Reading antibody mutations against the putative esterase PA0474

The antibody Fv in this study covers a patch of the putative esterase PA0474 from Pseudomonas aeruginosa. The patch consists mostly of loops near the N-terminus, with neighbouring strands and the edges of helices, and it mixes hydrophobic, polar and charged side chains.

Target sequence: MMNVPEGFQPLFRSSPLLDLLGPFFCRQDAQRQLVVALRIDEKHCNHGGTAHGGLLSTLADVGLGYAMAFSREPPQPMVTVGLRLDFCGVARVGDWLEVHTRVDKLGQRMAFASARLHSGERLVASASGVFHLP

Starting antibody: VH: QVQLVQSGAEVKKPGSSVKVSCKASGYTFSKSFISWVRQAPGQGLEYLGIIIIEYNIPVYNEKFKGRVTITADKSTSTAYMELSSLRSEDTAVYYCARMRQSARYSEETEGVWGQGTMVTVSS VL: DVVMTQSPLSLPVTLGQPASISCRSSQSLRGIFGFGFLYWFQQRPGQSPRRLIYEISKRSSGVPDRFSGSGSGTDFTLKISRVEAEDVGVYYCMQFDFFPFTFGQGTKLEIK

Modelled complex:
């Protein structure tokens, strides 16, 4: 874990699940969109030695959830209503996995966003999410 | 009470290395962050990096990547910063600090700095 | 790196009078990750820095209420309503929004 890429900082927000799966990292891209990242470790993997689909789903949910929450000022906590992933590739121990988000639509009580999970140039998953402001 | 106590002043020659220690007490060290900051004589503050103690994972200011190594020893509640290939421009007071805290670690007080360690690099 | 520019760099003030220090960032600081994204530190002569203000406007424990912080976006201000002799020192703003975290150049406050 000596290679945290330039521009990333620790994700200081926590929850019991994030603490279990962490540490997570974050930055803003050139469009000031949130990027959440994780280095894949053995605890993230299935028996076959690749990142578990449930772990990838959790990473996508975290990235999309924070992106939606911080798309408003002041930030508004959002609740996941729907999350869909297509698993396009694999991630292995040592891979640096990034979630890049795009806000598709901000409604009064609903938000729609999409994400791409990459390790380097390789697409690992594509995600979309629907979020509700409680 | 929360304290950060650093090792004593050092005088070093150019090209050598220095390792500064920061011993923490009064809180749960293993579930915290330690930042390292330096201040050259008569100058402002410059951020070196931060370590996630629980995982022993540092994040470095790119300016110092390759020369700085930040580590921690949970068994002794001590963080370390080592700076290699020293130059005269590295003469500064080096501080460890708890600047930001995770919400998970509710028993700890933010904003605590060590007393500083003067490192002088001269021929 | 985000550049933090303080003004003024030297601030002589008559005892009991107000003081104001400006801090401007080269990028908007929005607290995108929900943590304190702008801090103010005080460094008294011969001492380590100490945190005065976190999250733009929240005073640290033990900081007198004559200190206040405000601002948003790129422009932030530290105010001291009535300067006292113990306030002598150098004041730094620091941004926590973009890594590496960066400090302003410092403002040296002195009593006239």

Every structure and binding effect described here is predicted by computation, not measured. Antibody residues carry the prefix VH or VL, and residues without a prefix belong to the target. Numbering runs sequentially along each chain. Each mutant is built on and compared with the template, meaning the best design so far.

Is VH Tyr55Leu + VL Gly31Leu best called beneficial, detrimental or neutral? Strongly detrimental, by prediction. In the template, VH Tyr55 in CDR-H2 hydrogen-bonds to the backbone of target Asp19 and lies against Gly22 and Pro23, while VL Gly31 only grazes Phe70. Leucine lacks tyrosine's hydroxyl and glycine's flexibility, so either change could hurt, but the mutant cannot be placed reliably on the target.

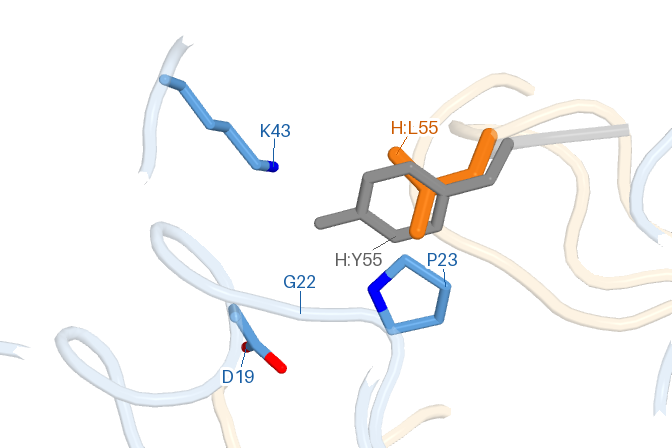
VH Tyr55Leu near target Asp19, Gly22 and Pro23, with the old side chain gray, the new one orange and target residues blue. Throughout, dashed lines are the polar contacts of just the one model drawn; the description keeps to bonds found in a majority of the models.

Is VH Phe33Glu + VL Arg30Pro neutral for binding? No, it is predicted to be very harmful. VH Phe33 in CDR-H1 rests on target Pro10 and Phe12, whereas glutamate hardly reaches Pro10. VL Pro30 meets Gln28 and removes a positive charge near Arg32. Losing the aromatic cover on a hydrophobic loop plausibly outweighs that relief, although the mutations are not separated.

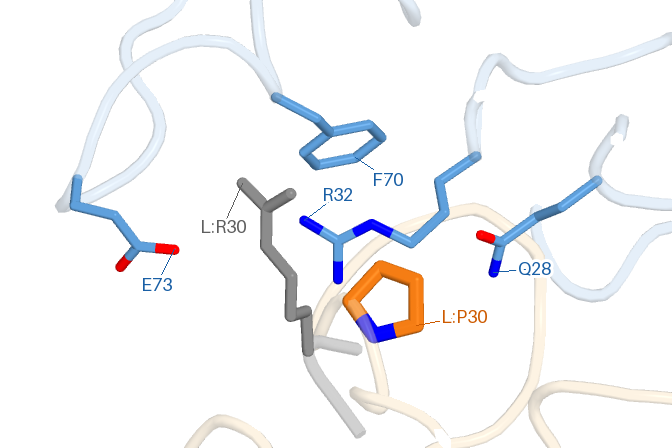
VL Arg30Pro near target Gln28 and Arg32.

How does VH Arg100Leu + VL Phe99Leu look for binding? Poor, with a steep predicted decline. The template sets VH Arg100 against target Phe12 and VL Phe99 against Gln9. With both CDR3 loops altered, the model finds no dependable binding position, so contacts cannot assign the blame.

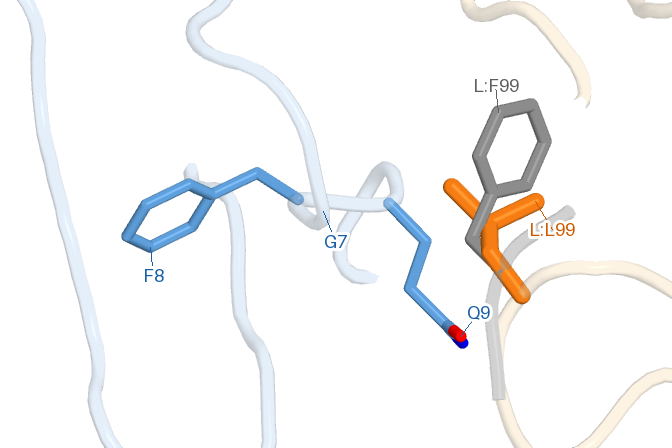
VL Phe99Leu near target Gly7, Phe8 and Gln9.

Does VH Val59Phe + VL Phe99His outperform the template? No, their predicted binding is alike. VH Phe59 keeps target Val4 and Pro10 and adds Gln9 and Phe25, while VL His99 stays on Gln9 and adds a backbone hydrogen bond. However, VH Ile52 and VH Ile57 lose Phe25, suggesting that contact is merely redistributed.

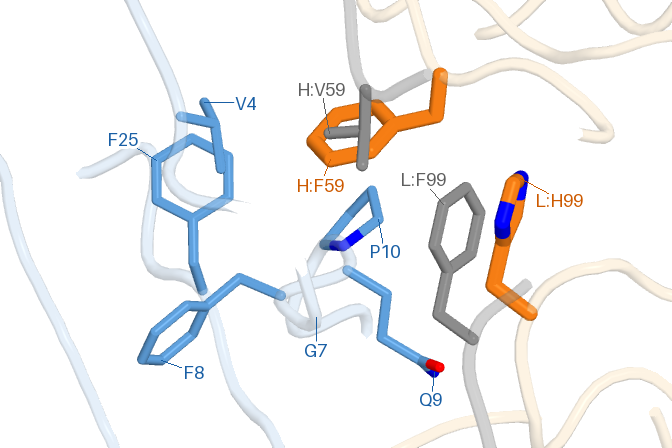
VH Val59Phe + VL Phe99His near target Val4, Gln9, Pro10 and Phe25.

Which label fits VH Arg100Ile + VL Arg30Gln: beneficial, detrimental or neutral? Neutral, in the model. VH Ile100 touches target Phe12 as arginine does, so that contact seems not to need a charge. VL Gln30 removes the like charge beside Arg32 but only brushes the surface. The starting antibody remains the template.

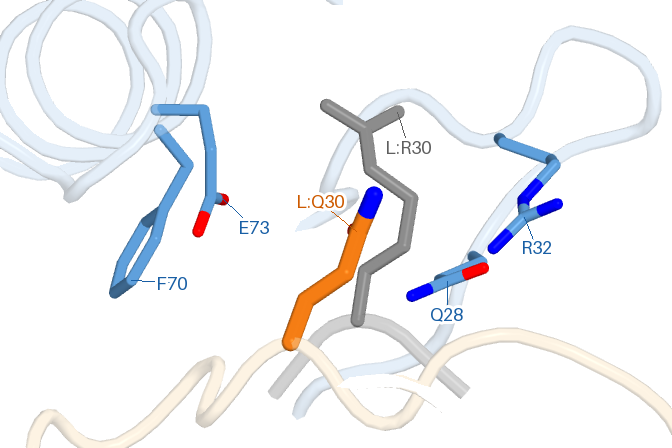
VL Arg30Gln near target Gln28, Arg32 and Phe70.

Does VH Ile57Val + VH Arg100Leu + VL Phe35Gly + VL Phe99Gln leave binding unchanged? No, a slight gain is predicted, and this mutant becomes the template. VH Val57 keeps target Phe25 and trades Met1 for Met2, while VH Leu100 offers Phe12 a nonpolar partner. VL Gln99 reaches Gly7 as well as Gln9, and VL position 35 only skims Arg13 before and after. No single mutation can claim the gain, but VH Leu100 is evidently tolerated in this combination.

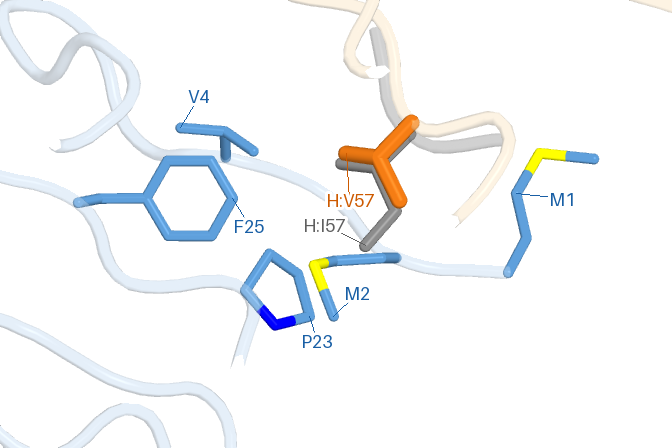
VH Ile57Val near target Met1, Met2 and Phe25.

What is the outlook for VL Phe33Leu + VL Phe96Ser? Promising: predicted binding improves, and both mutations enter the template. Beforehand, VL Phe33 in CDR-L1 touches target Cys26 and bonds to Arg13 through its backbone. Leucine nestles among Gln9, Cys26, Arg27 and Leu34 and pairs backbones with Phe12, while neighbouring backbone groups take over Arg13. VL position 96 keeps its backbone bond to Gln9. The smaller side chains may let CDR-L1 settle more closely.

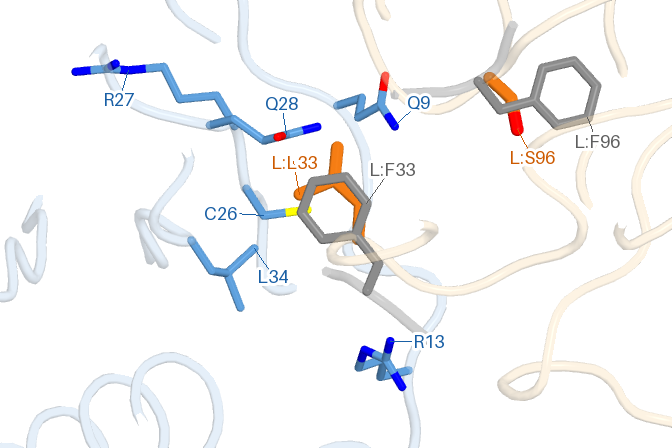
VL Phe33Leu + VL Phe96Ser near target Gln9, Cys26, Arg27 and Leu34.

Does VH Val59Leu + VL Ser28Tyr + VL Arg30Trp + VL Leu33Gln beat the template? No, it is predicted to underperform. VH Leu59 adds target Pro10, but the new aromatics lean on Arg32 in place of hydrogen bonds to it. VL Gln33 bonds to the backbone of Pro10 and Phe12 while leaving Gln9, Arg27 and Leu34. The new polar contacts may not repay the lost packing and bonds.

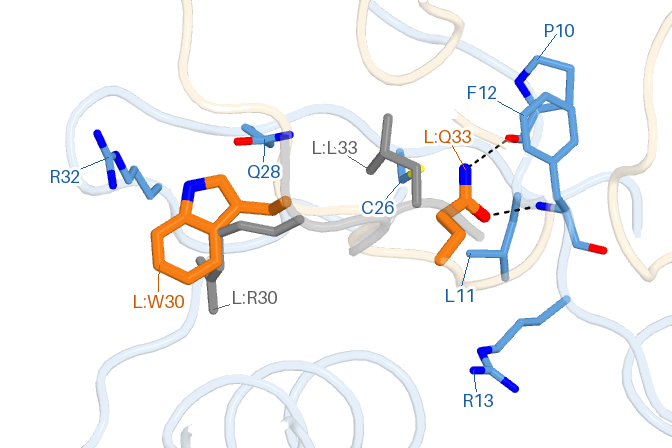
VL Leu33Gln + VL Arg30Trp near target Pro10, Phe12, Cys26 and Arg32.

Would you class VH Pro58Leu + VL Ser28Glu + VL Ile32Glu + VL Leu33Tyr as beneficial, detrimental or neutral? The prediction is severely detrimental. In the template, VH Pro58 grazes target Val4, VL Ser28 bonds to Arg32, and VL Ile32 and VL Leu33 share Leu34. Charge and bulk could disrupt that hydrophobic cluster, but the mutant's placement is too uncertain to tell.

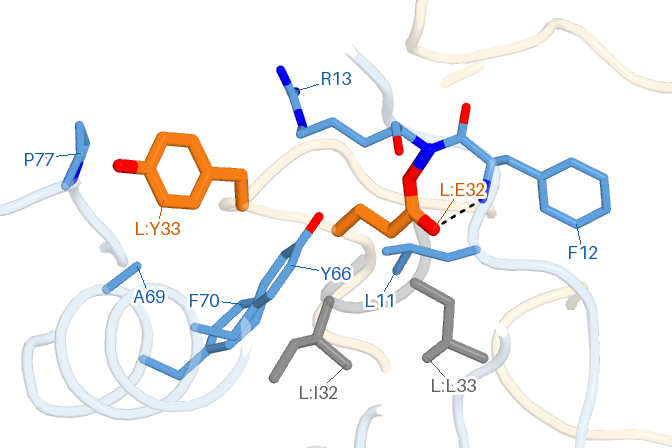
VL Leu33Tyr + VL Ile32Glu near target Phe12, Arg13 and Phe70, with the old binder overlaid on the new pose.

Is VH Ala103Lys a neutral change? Yes, as computed, and the template stays. Both residues make the same backbone-to-backbone hydrogen bond from CDR-H3 to target Phe12. That bond does not use the side chain, which probably explains the tolerance.

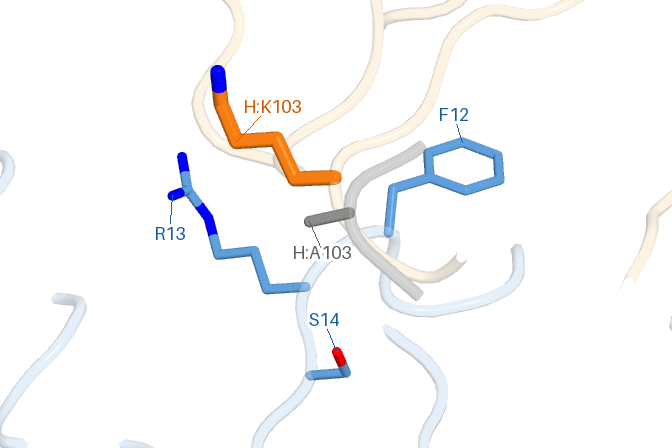
VH Ala103Lys near target Phe12, Arg13 and Ser14.

How does VH Phe33Val + VH Val59Tyr + VL Ser28Glu + VL Phe98Thr fare? Poorly, as modelled binding deteriorates sharply. VH Tyr59 gains contacts, including a bond to the backbone of target Phe8. Yet VH Val33 loses Pro10 and nearly loses Phe12, VL Thr98 scarcely reaches the Gln28 that phenylalanine covers, and VL Glu28 brings a like charge near Glu73. Lost aromatic packing and repulsion may both contribute.

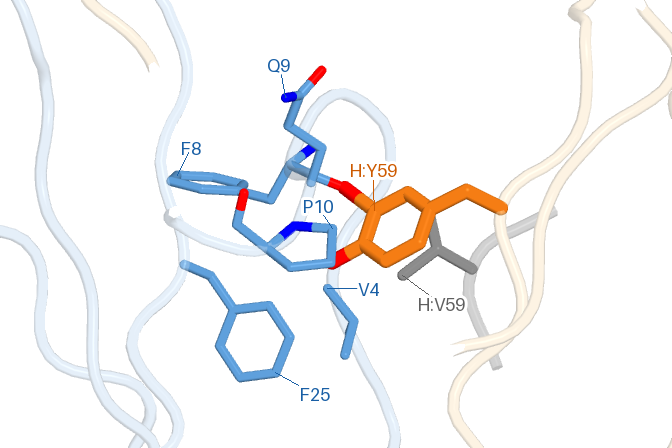
VH Val59Tyr near target Val4, Phe8, Pro10 and Phe25.

Does VL Gln99Tyr outperform the template? Yes, it is predicted to bind better and is carried forward. Glutamine touches target Gly7 and hydrogen-bonds to Gln9, whereas tyrosine lies against Phe8 and Gln9. VH Ile50 also gains contact with Pro10 and Phe12. This lone CDR-L3 mutation earns the credit, probably because a broad ring supports the target loop better than a flexible amide does.

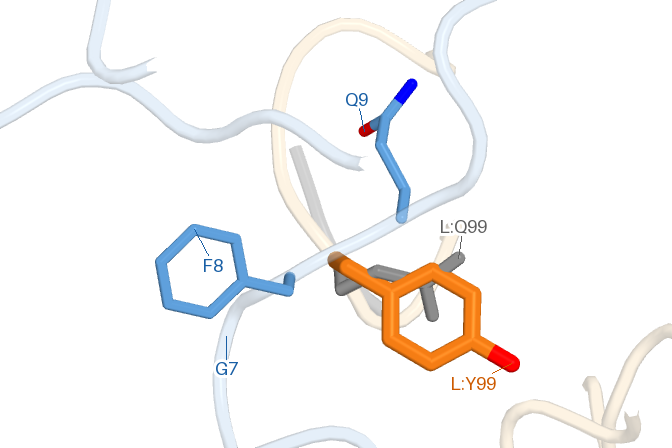
VL Gln99Tyr near target Gly7, Phe8 and Gln9.

Is VH Ala103Thr + VL Ile32Trp beneficial, detrimental or neutral? Neutral, by prediction, so neither mutation is kept. VH Thr103 still bonds to the backbone of target Phe12. VL Trp32 gives up Gln28 and Leu34 but retains Phe70 and its backbone bond to Arg13, suggesting room for a larger hydrophobic residue.

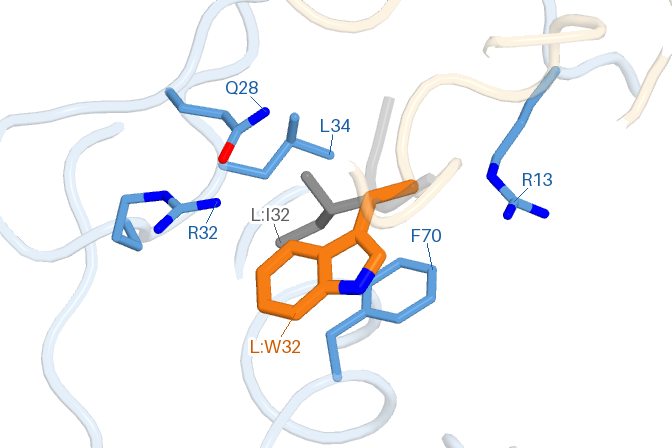
VL Ile32Trp near target Arg13, Leu34 and Phe70.

Is binding indifferent to VH Ser102Phe + VL Ile32Asp? No, it is predicted to suffer. VH Phe102 still touches target Phe12 but lacks serine's hydrogen bond to its backbone. VL Asp32 loses the contacts with Arg13, Gln28, Leu34 and Phe70 and sits near the similarly negative Glu73. Either change could account for the decline.

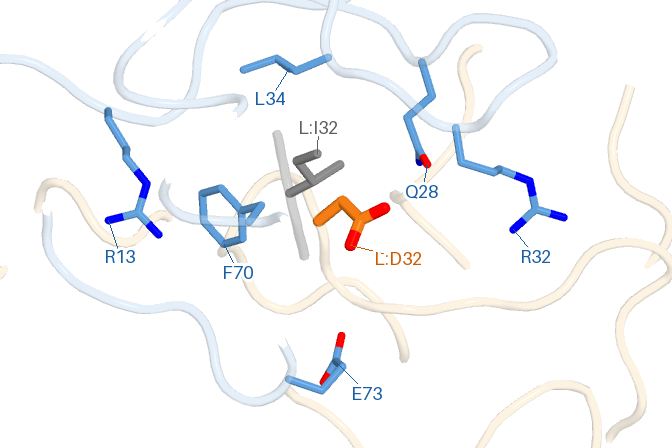
VL Ile32Asp near target Leu34, Phe70 and Glu73.

How does VH Val59Leu look? Unremarkable, with predicted binding about the same, so valine stays. Leucine keeps target Val4, Pro10 and Phe25 and adds Gln9, but VH Ile50 loses Pro10 and Phe12. As with phenylalanine earlier, extra bulk seems to win contact at a neighbour's expense.

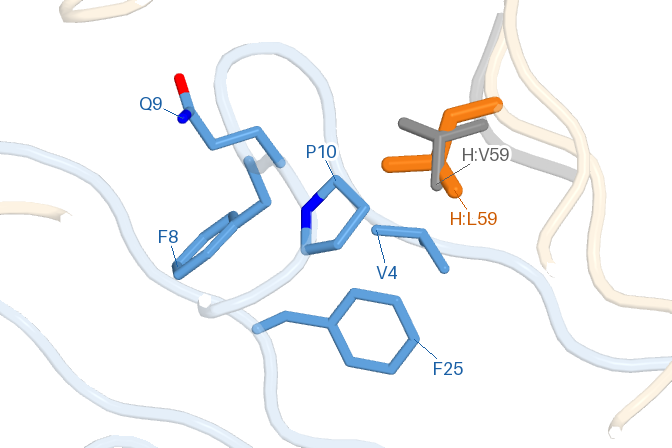
VH Val59Leu near target Val4, Gln9, Pro10 and Phe25.

Can VH Val59Asn + VH Ser102Pro + VH Ala103Arg + VL Tyr99Phe surpass the template? No, it underperforms in the model. VH Asn59 exchanges packing on target Pro10 and Phe25 for a bond to the Phe8 backbone, while VL Phe99 keeps Phe8 and Gln9. Both mutated CDR-H3 residues lose their bonds to Phe12, VH Arg103 turns to Phe70 and Pro75, and VH Arg104 loses its salt bridge with Asp19. A displaced CDR-H3 may be part of the cost.

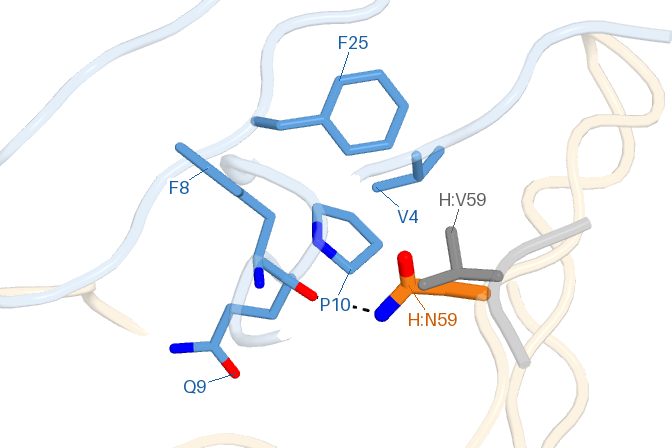
VH Val59Asn near target Val4, Phe8, Pro10 and Phe25.

Which describes VH Val59Asn + VH Gln101Tyr + VH Ala103Tyr + VL Tyr99Asp: beneficial, detrimental or neutral? Detrimental, by a large predicted margin. VH Asn59 again bonds to target Phe8, but leaves Val4, Pro10 and Phe25. Neither new tyrosine holds a lasting contact, so the bond from VH position 103 to Phe12 disappears, and VL Asp99 loses Phe8. Together these changes probably loosen the grip on the N-terminal loop.

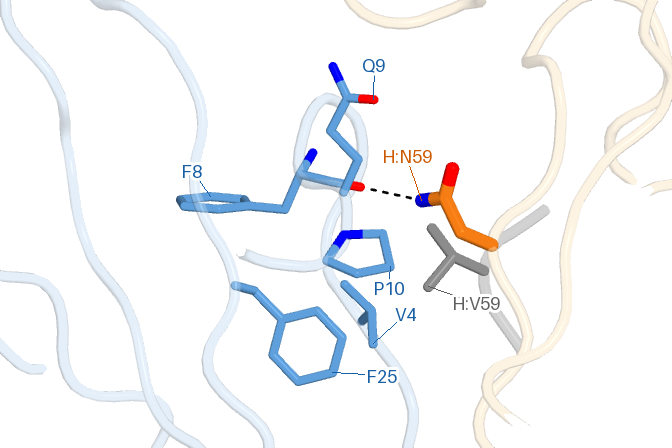
VH Val59Asn near target Val4, Phe8, Gln9 and Pro10.

The best design overall carries VH Ile57Val + VH Arg100Leu + VL Phe33Leu + VL Phe35Gly + VL Phe96Ser + VL Phe99Tyr. It is predicted to bind far better than the starting antibody, and its interface is modelled with confidence.

Its sequence: VH: QVQLVQSGAEVKKPGSSVKVSCKASGYTFSKSFISWVRQAPGQGLEYLGIIIIEYNVPVYNEKFKGRVTITADKSTSTAYMELSSLRSEDTAVYYCARMLQSARYSEETEGVWGQGTMVTVSS VL: DVVMTQSPLSLPVTLGQPASISCRSSQSLRGILGGGFLYWFQQRPGQSPRRLIYEISKRSSGVPDRFSGSGSGTDFTLKISRVEAEDVGVYYCMQSDFYPFTFGQGTKLEIK

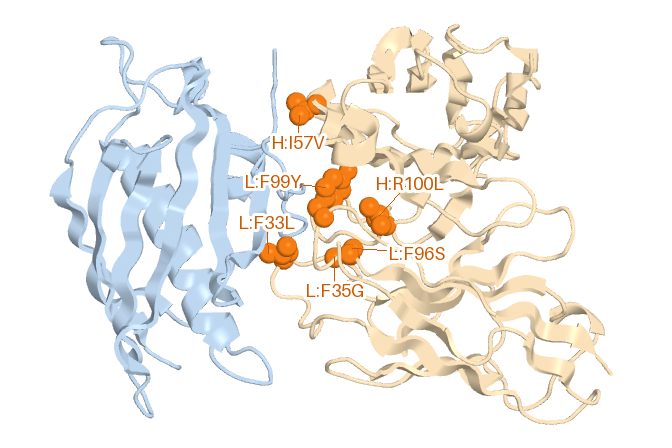
The whole final complex, with the target pale blue, the binder pale orange and side chains that differ from the start as orange spheres.

For this target, the predictions favor hydrophobic cover over the loop from Phe8 to Phe12. VH Phe33 and VH Ile50 cover Pro10 and Phe12, and VH Leu100 and VL Phe101 add to the packing on Phe12. Tyrosine at VL position 99, against Phe8 and Gln9, is the one gain traced to a single mutation. VH position 59 suits a nonpolar residue, with valine apparently large enough. Toward Cys26, Leu34 and Phe70, the favored arrangement is a hydrophobic residue at VL position 32 beside VL Leu33, with VL Phe98 on Gln28.

The predictions also favor keeping the polar anchors: VH Tyr55 and VH Arg104 on Asp19, CDR-H3 hydrogen bonds to the Phe12 backbone, and CDR-L1 bonds to Arg13 and Arg32. The warnings are less certain because they come from combined mutations. They point to avoiding acidic residues at VL positions 28 and 32 near Glu73, the removal of the rings at VH positions 33 and 55, and polar replacements that gain a hydrogen bond by giving up hydrophobic packing.